# Designing a minibinder for a bacterial DUF3783 protein

The target is a bacterial DUF3783 domain-containing protein, possibly represented here by just one domain.

Target sequence: MSGQGFSKIGQSDKKRLYGPRALLVCGYAASEQDRLLDMLERFRLEDISVVFATGAEADTLVRQVLERPSGHGRGEDSPLPRAVVLSGITEKELSTIMAAWRHLGLPRQNWATLTPSSESWPLMDLLAELDAERIALNRPR

Its binding site combines two helical stretches with nearby loops, mixing nonpolar patches with charged side chains.

Starting binder: GKFKSRDDVLDFAMDVLNIALSEASPEDSSEALDIMEAFLKKARALEAKGEETEESIEEARKEAEEAVRKLAKFMREESAEEVLKEFEAQ

A model of the two together, with the target as the first chain:
Amino acid sequence: MSGQGFSKIGQSDKKRLYGPRALLVCGYAASEQDRLLDMLERFRLEDISVVFATGAEADTLVRQVLERPSGHGRGEDSPLPRAVVLSGITEKELSTIMAAWRHLGLPRQNWATLTPSSESWPLMDLLAELDAERIALNRPR
Amino acid sequence: GKFKSRDDVLDFAMDVLNIALSEASPEDSSEALDIMEAFLKKARALEAKGEETEESIEEARKEAEEAVRKLAKFMREESAEEVLKEFEAQ
Repeated sequence: MSGQGFSKIGQSDKKRLYGPRALLVCGYAASEQDRLLDMLERFRLEDISVVFATGAEADTLVRQVLERPSGHGRGEDSPLPRAVVLSGITEKELSTIMAAWRHLGLPRQNWATLTPSSESWPLMDLLAELDAERIALNRPR
Repeated sequence: GKFKSRDDVLDFAMDVLNIALSEASPEDSSEALDIMEAFLKKARALEAKGEETEESIEEARKEAEEAVRKLAKFMREESAEEVLKEFEAQ
């Protein structure tokens, strides 16, 4: 559903989602990281902090991982489940990122937005919950 | 016209892109993204020239017009009419 507010096109700033302006990226190989960063630059979104979680962050709280500097973990293949946690961006930016991402040809991944509850979870617990939700939603009836 | 800055032109174009992406087929989404990327490259070139003037805003508007009209072709008729009407009102 693309139904945002009912403001005129281009007229209102959208509220930012919860959290710092950042993406927490899990499970990407180094080459995939570069492709994601290039995509963000092409769409003028390079000011968004990007944190690439490594295996060392599995037991780190999500909010603490997001406090790492932009570019953290770049160049290391991540063994974590594949996911992108979206933090502190507008809904229009979220829509653009998800749409442009579909055309990168990357393996399937989970998407989440940061919440006051989830930021206090160990990262691996959030990633496992996202995998469990995806499996349940994909079950045939 | 109605645009007060190059950033306002960019904001309009990004809104149009989001509508097009939400209504386009998967096959058409790739083309819509290419159109927007081409416009964004031109917008960066205008910013690199420096000072924002009425002339540079109008130049940005002219570059955006091509992108907006192309993107409207990936929308439902009602959405395309609304987008083009809003753009032409400037």

All structures and binding effects here come from computation rather than experiment. Each design mutates the template, meaning the best binder so far, and only improvements are carried forward.

## The target's A99 helix and I9 loop

Is there reason to worry about S29E, at a helix 2 serine with no steady target contact? No, predicted binding improves, and S29E enters the template. The glutamate rests against target A99 and forms a salt bridge with target R102, a charge pairing that probably explains the gain.

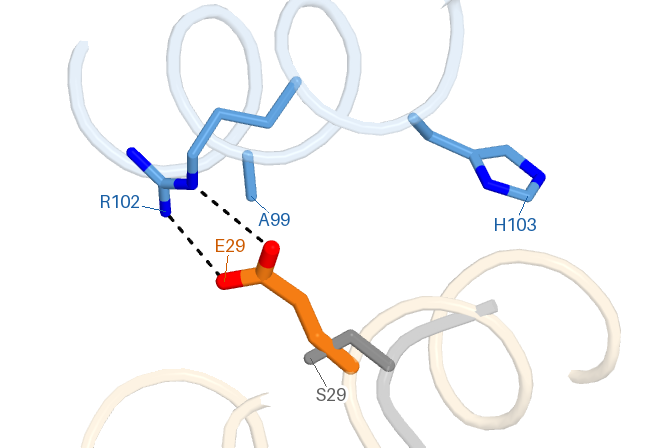
S29E is shown with target A99, R102 and H103, with the old side chain gray, the new one orange and target residues blue. The close-ups each come from a single predicted structure, whose polar contacts are dashed; the text goes by what most predictions agree on, which may be fewer bonds.

Would F12G, removing a helix 1 ring that lies against target I9 and G10, raise or lower binding? Neither, by prediction. Glycine only grazes those residues, but binder F87 now meets target I9, which may compensate.

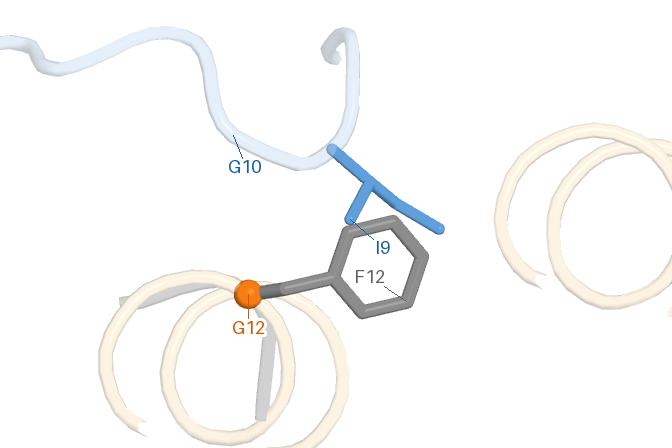
F12G is shown with target I9 and G10.

How does E82L, replacing a helix 4 glutamate that touches target I9, compare with the template? It is predicted to bind far more weakly. Leucine finds no steady contact, the binder shifts, and its D15 stops packing against target K92. The glutamate may help set the binding orientation.

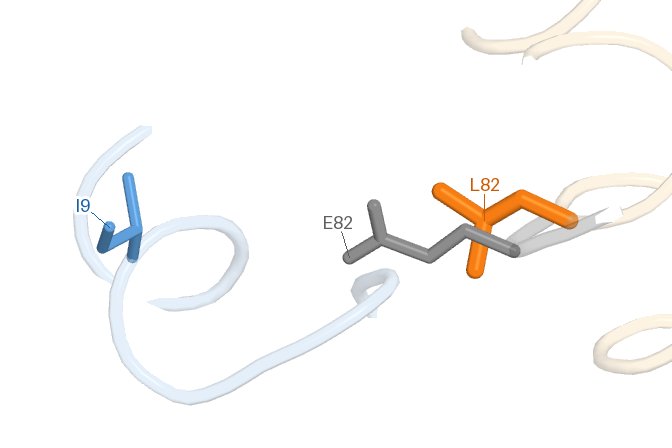
E82L is shown with target I9.

## Around target F43 and R44

If we swap in L40M, where helix 2 meets target F43 and R44, does the binder hold on differently? Yes, its predicted hold is much weaker. Methionine keeps the arginine contact but loses target F43, suggesting that branched leucine fits this ring better.

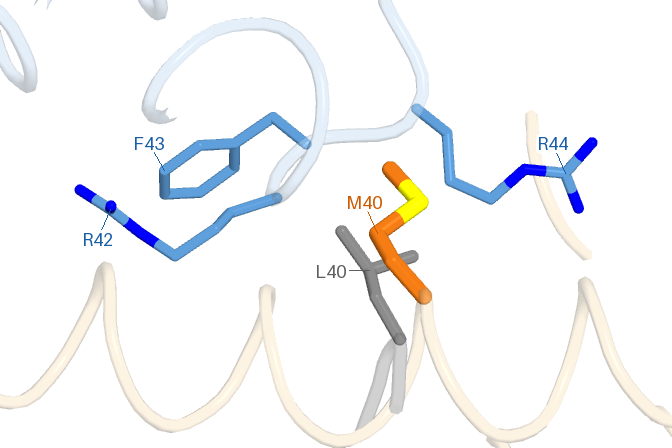
L40M is shown with target R42, F43 and R44.

What does M14F do, at a helix 1 methionine that only brushes target T96? It strengthens predicted binding and joins the template. The new ring and binder L10 both settle against target R44. Arginine offers a flat end and a hydrocarbon stem for packing, which may outweigh contacts lost at binder D11 and D15.

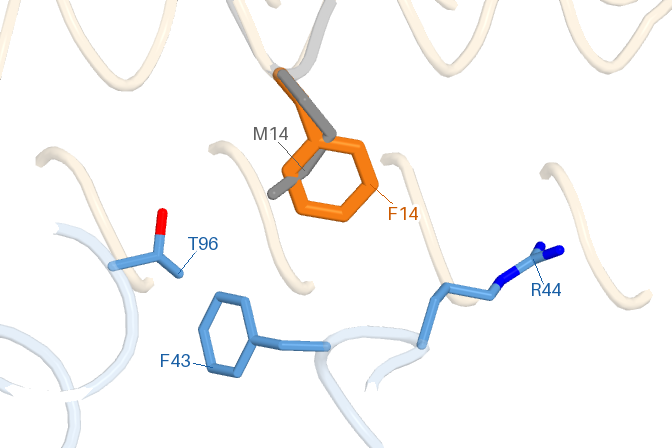
M14F is shown with target F43, R44 and T96.

Should we worry about A43K, at a helix 2 alanine just within reach of target R44? Yes, binding is predicted to worsen. Lysine puts a positive charge near that arginine, probably repelling it, and binder L10 loses its contact there.

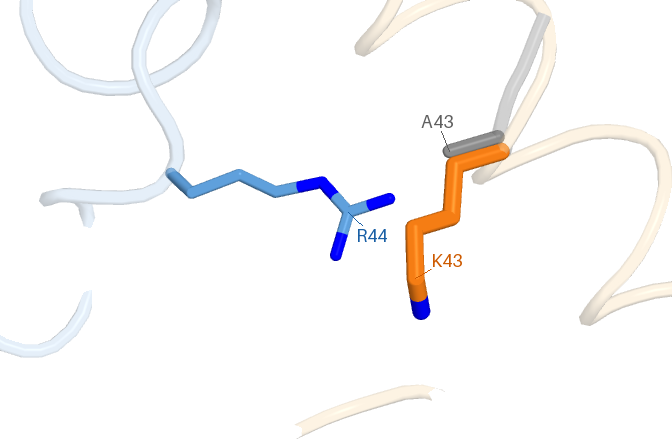
A43K is shown with target R44.

Would R44W/E86L raise or lower binding? Binder R44 hydrogen-bonds to the backbone of target E41, pairs with target E46 and lies against the like-charged target R44, while binder E86 touches target I9. Predicted binding falls sharply. The design cannot be placed reliably on the target, so contacts offer no explanation, and neither mutation can be blamed alone.

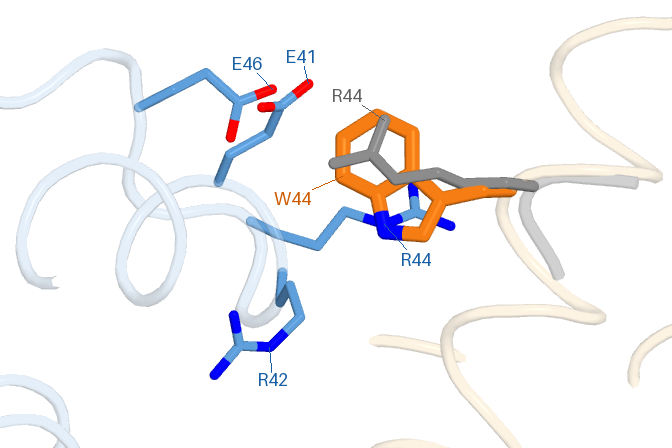
R44W, laid onto the earlier design's pose, is shown with target E41, R42, R44 and E46.

## Charged contacts and their neighbors on binder helices 1 and 2

How does D15V compare with the template, whose helix 1 aspartate pairs with target K92 and hydrogen-bonds to the backbone of target G10? It is expected to bind far more weakly. No dependable binding arrangement emerges, plausibly because valine's side chain can make neither polar interaction.

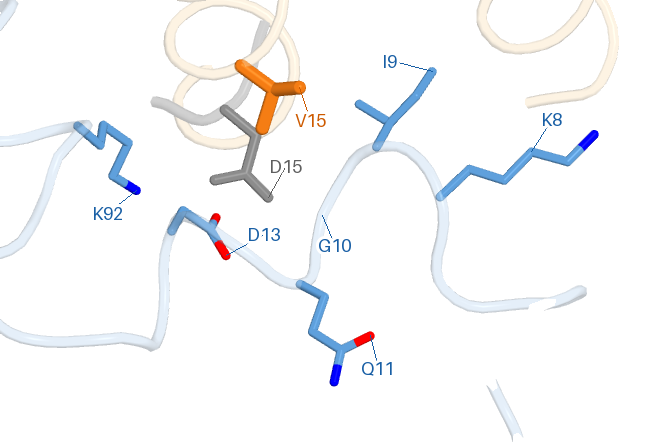
D15V is shown with target K8, I9, G10, Q11, D13 and K92.

Does the hold change with L10F, at a helix 1 leucine resting on target R44? Yes, the modelled hold weakens. Phenylalanine keeps that contact, but binder F14 and R44 stop packing against the same arginine. The larger ring may crowd them out.

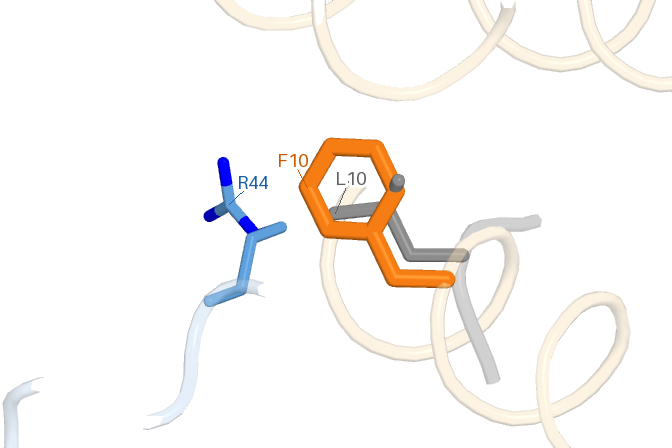
L10F is shown with target R44.

What does E37R do, at a helix 2 glutamate that lies against target R42 and forms a salt bridge with it? It greatly weakens predicted binding. The binder sits differently, with the new arginine merely grazing target L137. Turning attraction into repulsion probably disfavors the original placement.

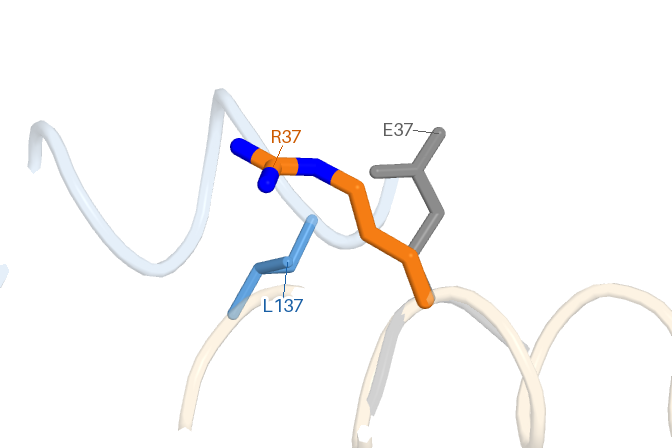
E37R is shown with target L137, with the old binder laid onto the new pose.

Is L10I/S30A cause for concern, given that the leucine touches target R44 and the helix 2 serine touches and hydrogen-bonds to target H103? No, predicted binding improves, and both mutations enter the template. Each new side chain keeps its packing partner, though alanine cannot keep the hydrogen bond. Binder E29 now hydrogen-bonds to target H103 and binder D7 pairs with target R44, while binder F14, L33 and D34 lose contacts. The new polar interactions may explain the gain, but neither mutation can be credited alone.

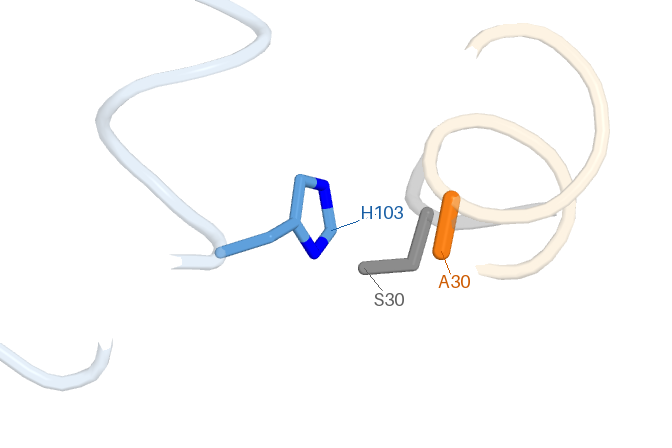
S30A is shown with target H103.

## The target's S95–H103 stretch and the loop at G10

Would L21Y, at a helix 1 leucine against target A99, raise or lower binding? Lower it, according to the prediction. Tyrosine touches target S95, T96 and A99 and hydrogen-bonds to the first two, but binder E82 loses its contact with target F6. Accommodating the ring may cost more than the added contacts return.

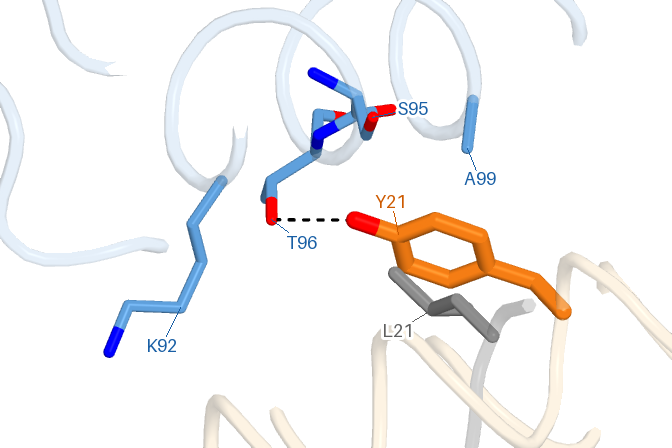
L21Y is shown with target K92, S95, T96 and A99.

How does A30D compare with the template, whose alanine sits against target H103? Its computed binding is weaker. Aspartate still touches the histidine, so the contacts give no clear reason. An extra negative charge beside binder E29 may be unfavorable.

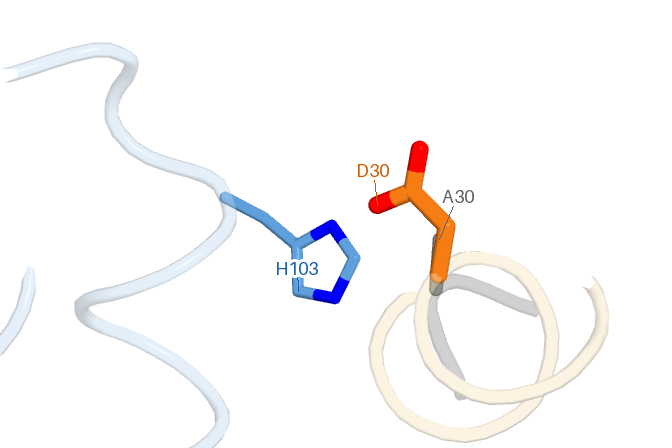
A30D is shown with target H103.

If we swap in R76L/E86Y, at loop and helix 4 positions that currently lack steady target contacts, does the hold change? Not really, as predicted binding stays about the same. Leucine makes no lasting contact, and tyrosine reaches target I9 and G10 without evident benefit to the pair.

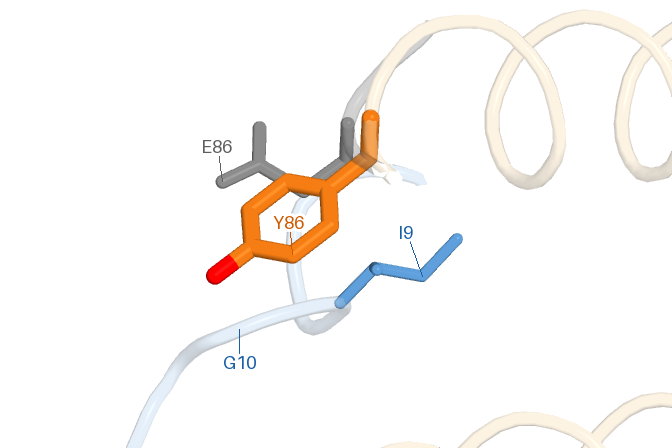
E86Y is shown with target I9 and G10.

## Partners of target R44, R102 and H103

What does E47W do, at a helix 2 glutamate that forms a salt bridge with target R44? It weakens predicted binding. Tryptophan only skims the arginine, apparently too little to replace the charge pair.

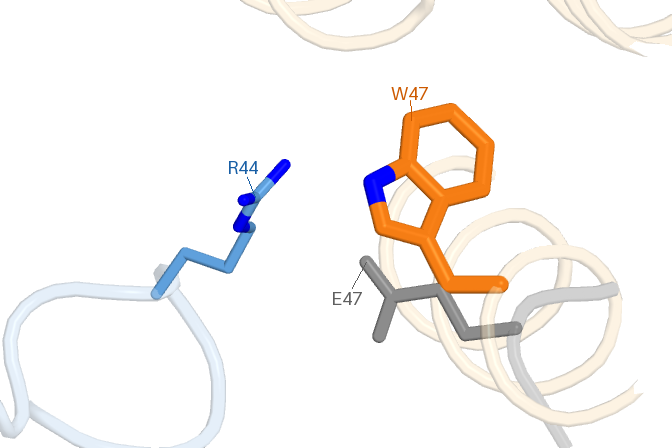
E47W is shown with target R44.

Should we worry about D7L/E29F? Binder D7, on helix 1, pairs with target R44, while binder E29 touches target A99, pairs with target R102 and hydrogen-bonds to target H103. Yes, binding is predicted to be far worse. Leucine has no steady partner, and phenylalanine only packs against target R102 and H103. Losing the salt bridges is a likely cause, though each mutation's share is unknown.

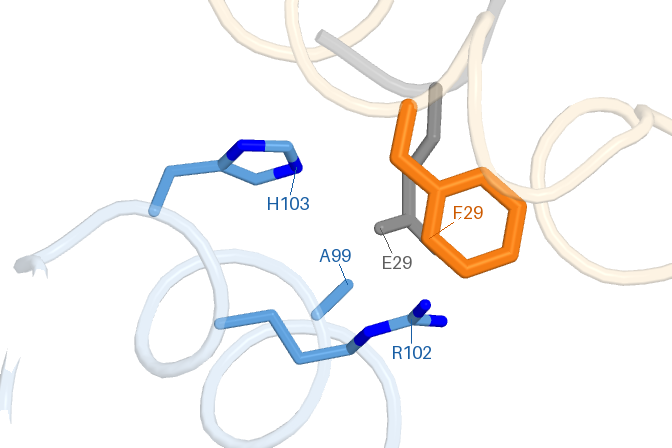
E29F is shown with target A99, R102 and H103.

Would R44Q raise or lower binding, given this helix 2 arginine's links to target E46 and the backbone of target E41? Neither, as predicted binding hardly changes. Glutamine gives up both links and just brushes target R44. Relief from repulsion between the two arginines may offset the loss.

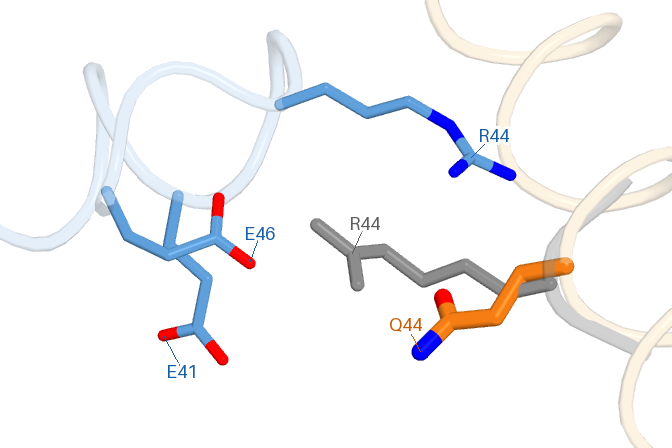
R44Q is shown with target E41, R44 and E46.

How does A30M, lengthening the side chain that meets target H103, compare with the template? It is expected to bind about equally well. Methionine keeps the histidine contact, while binder E82 loses target F6. The extra length seems to offer no net advantage.

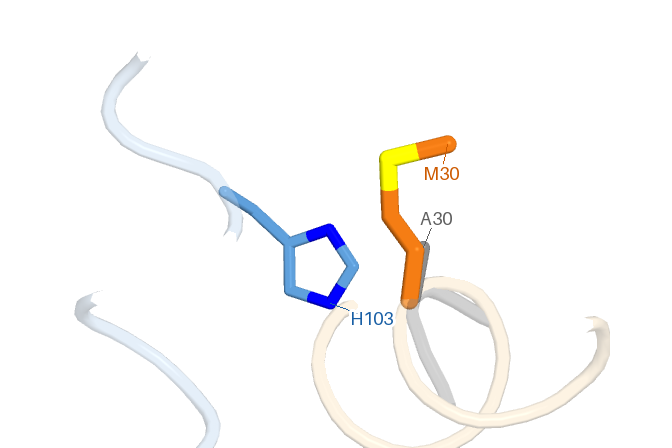
A30M is shown with target H103.

## The whole interface

The best design carries L10I/M14F/S29E/S30A. It is predicted to bind far better than the starting binder, and its interface is modelled with confidence.

Best binder: GKFKSRDDVIDFAFDVLNIALSEASPEDEAEALDIMEAFLKKARALEAKGEETEESIEEARKEAEEAVRKLAKFMREESAEEVLKEFEAQ

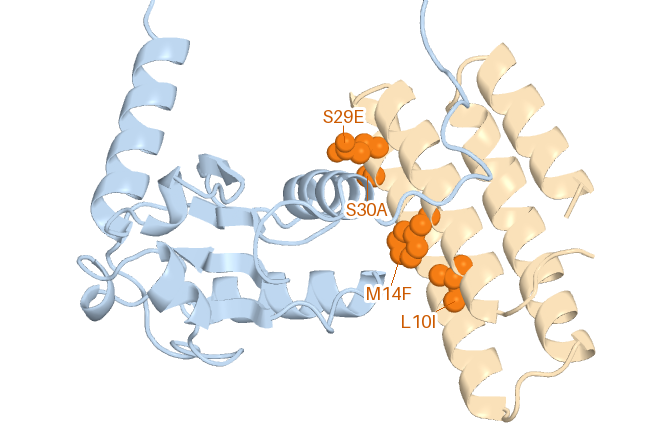
The final complex shows the target in pale blue, the binder in pale orange and side chains that differ from the start as orange spheres.

The predictions favor acidic binder residues facing the target's positive charges: D15 for target K92, E29 for target R102, E37 for target R42, and D7 and E47 for target R44. Every design that replaces one of these acids fares worse, although D7 is tested only in a pair.

For packing, they favor binder leucines at position 40, against target F43, and position 21, against target A99. Binder position 10 accepts leucine or isoleucine, and position 30 accepts alanine or methionine. Phenylalanine is preferred to methionine at binder position 14, although its contact with target R44 does not persist. Glutamate is preferred to leucine at binder position 82, near target F6 and I9. Binder position 12 tolerates glycine, and position 44 tolerates glutamine.

The predictions argue against adding positive charge at binder positions 37 and 43, aspartate at 30, or the aromatic rings tried at 10, 21 and 47. They favor matched charges and well-fitting side chains over simply adding contacts.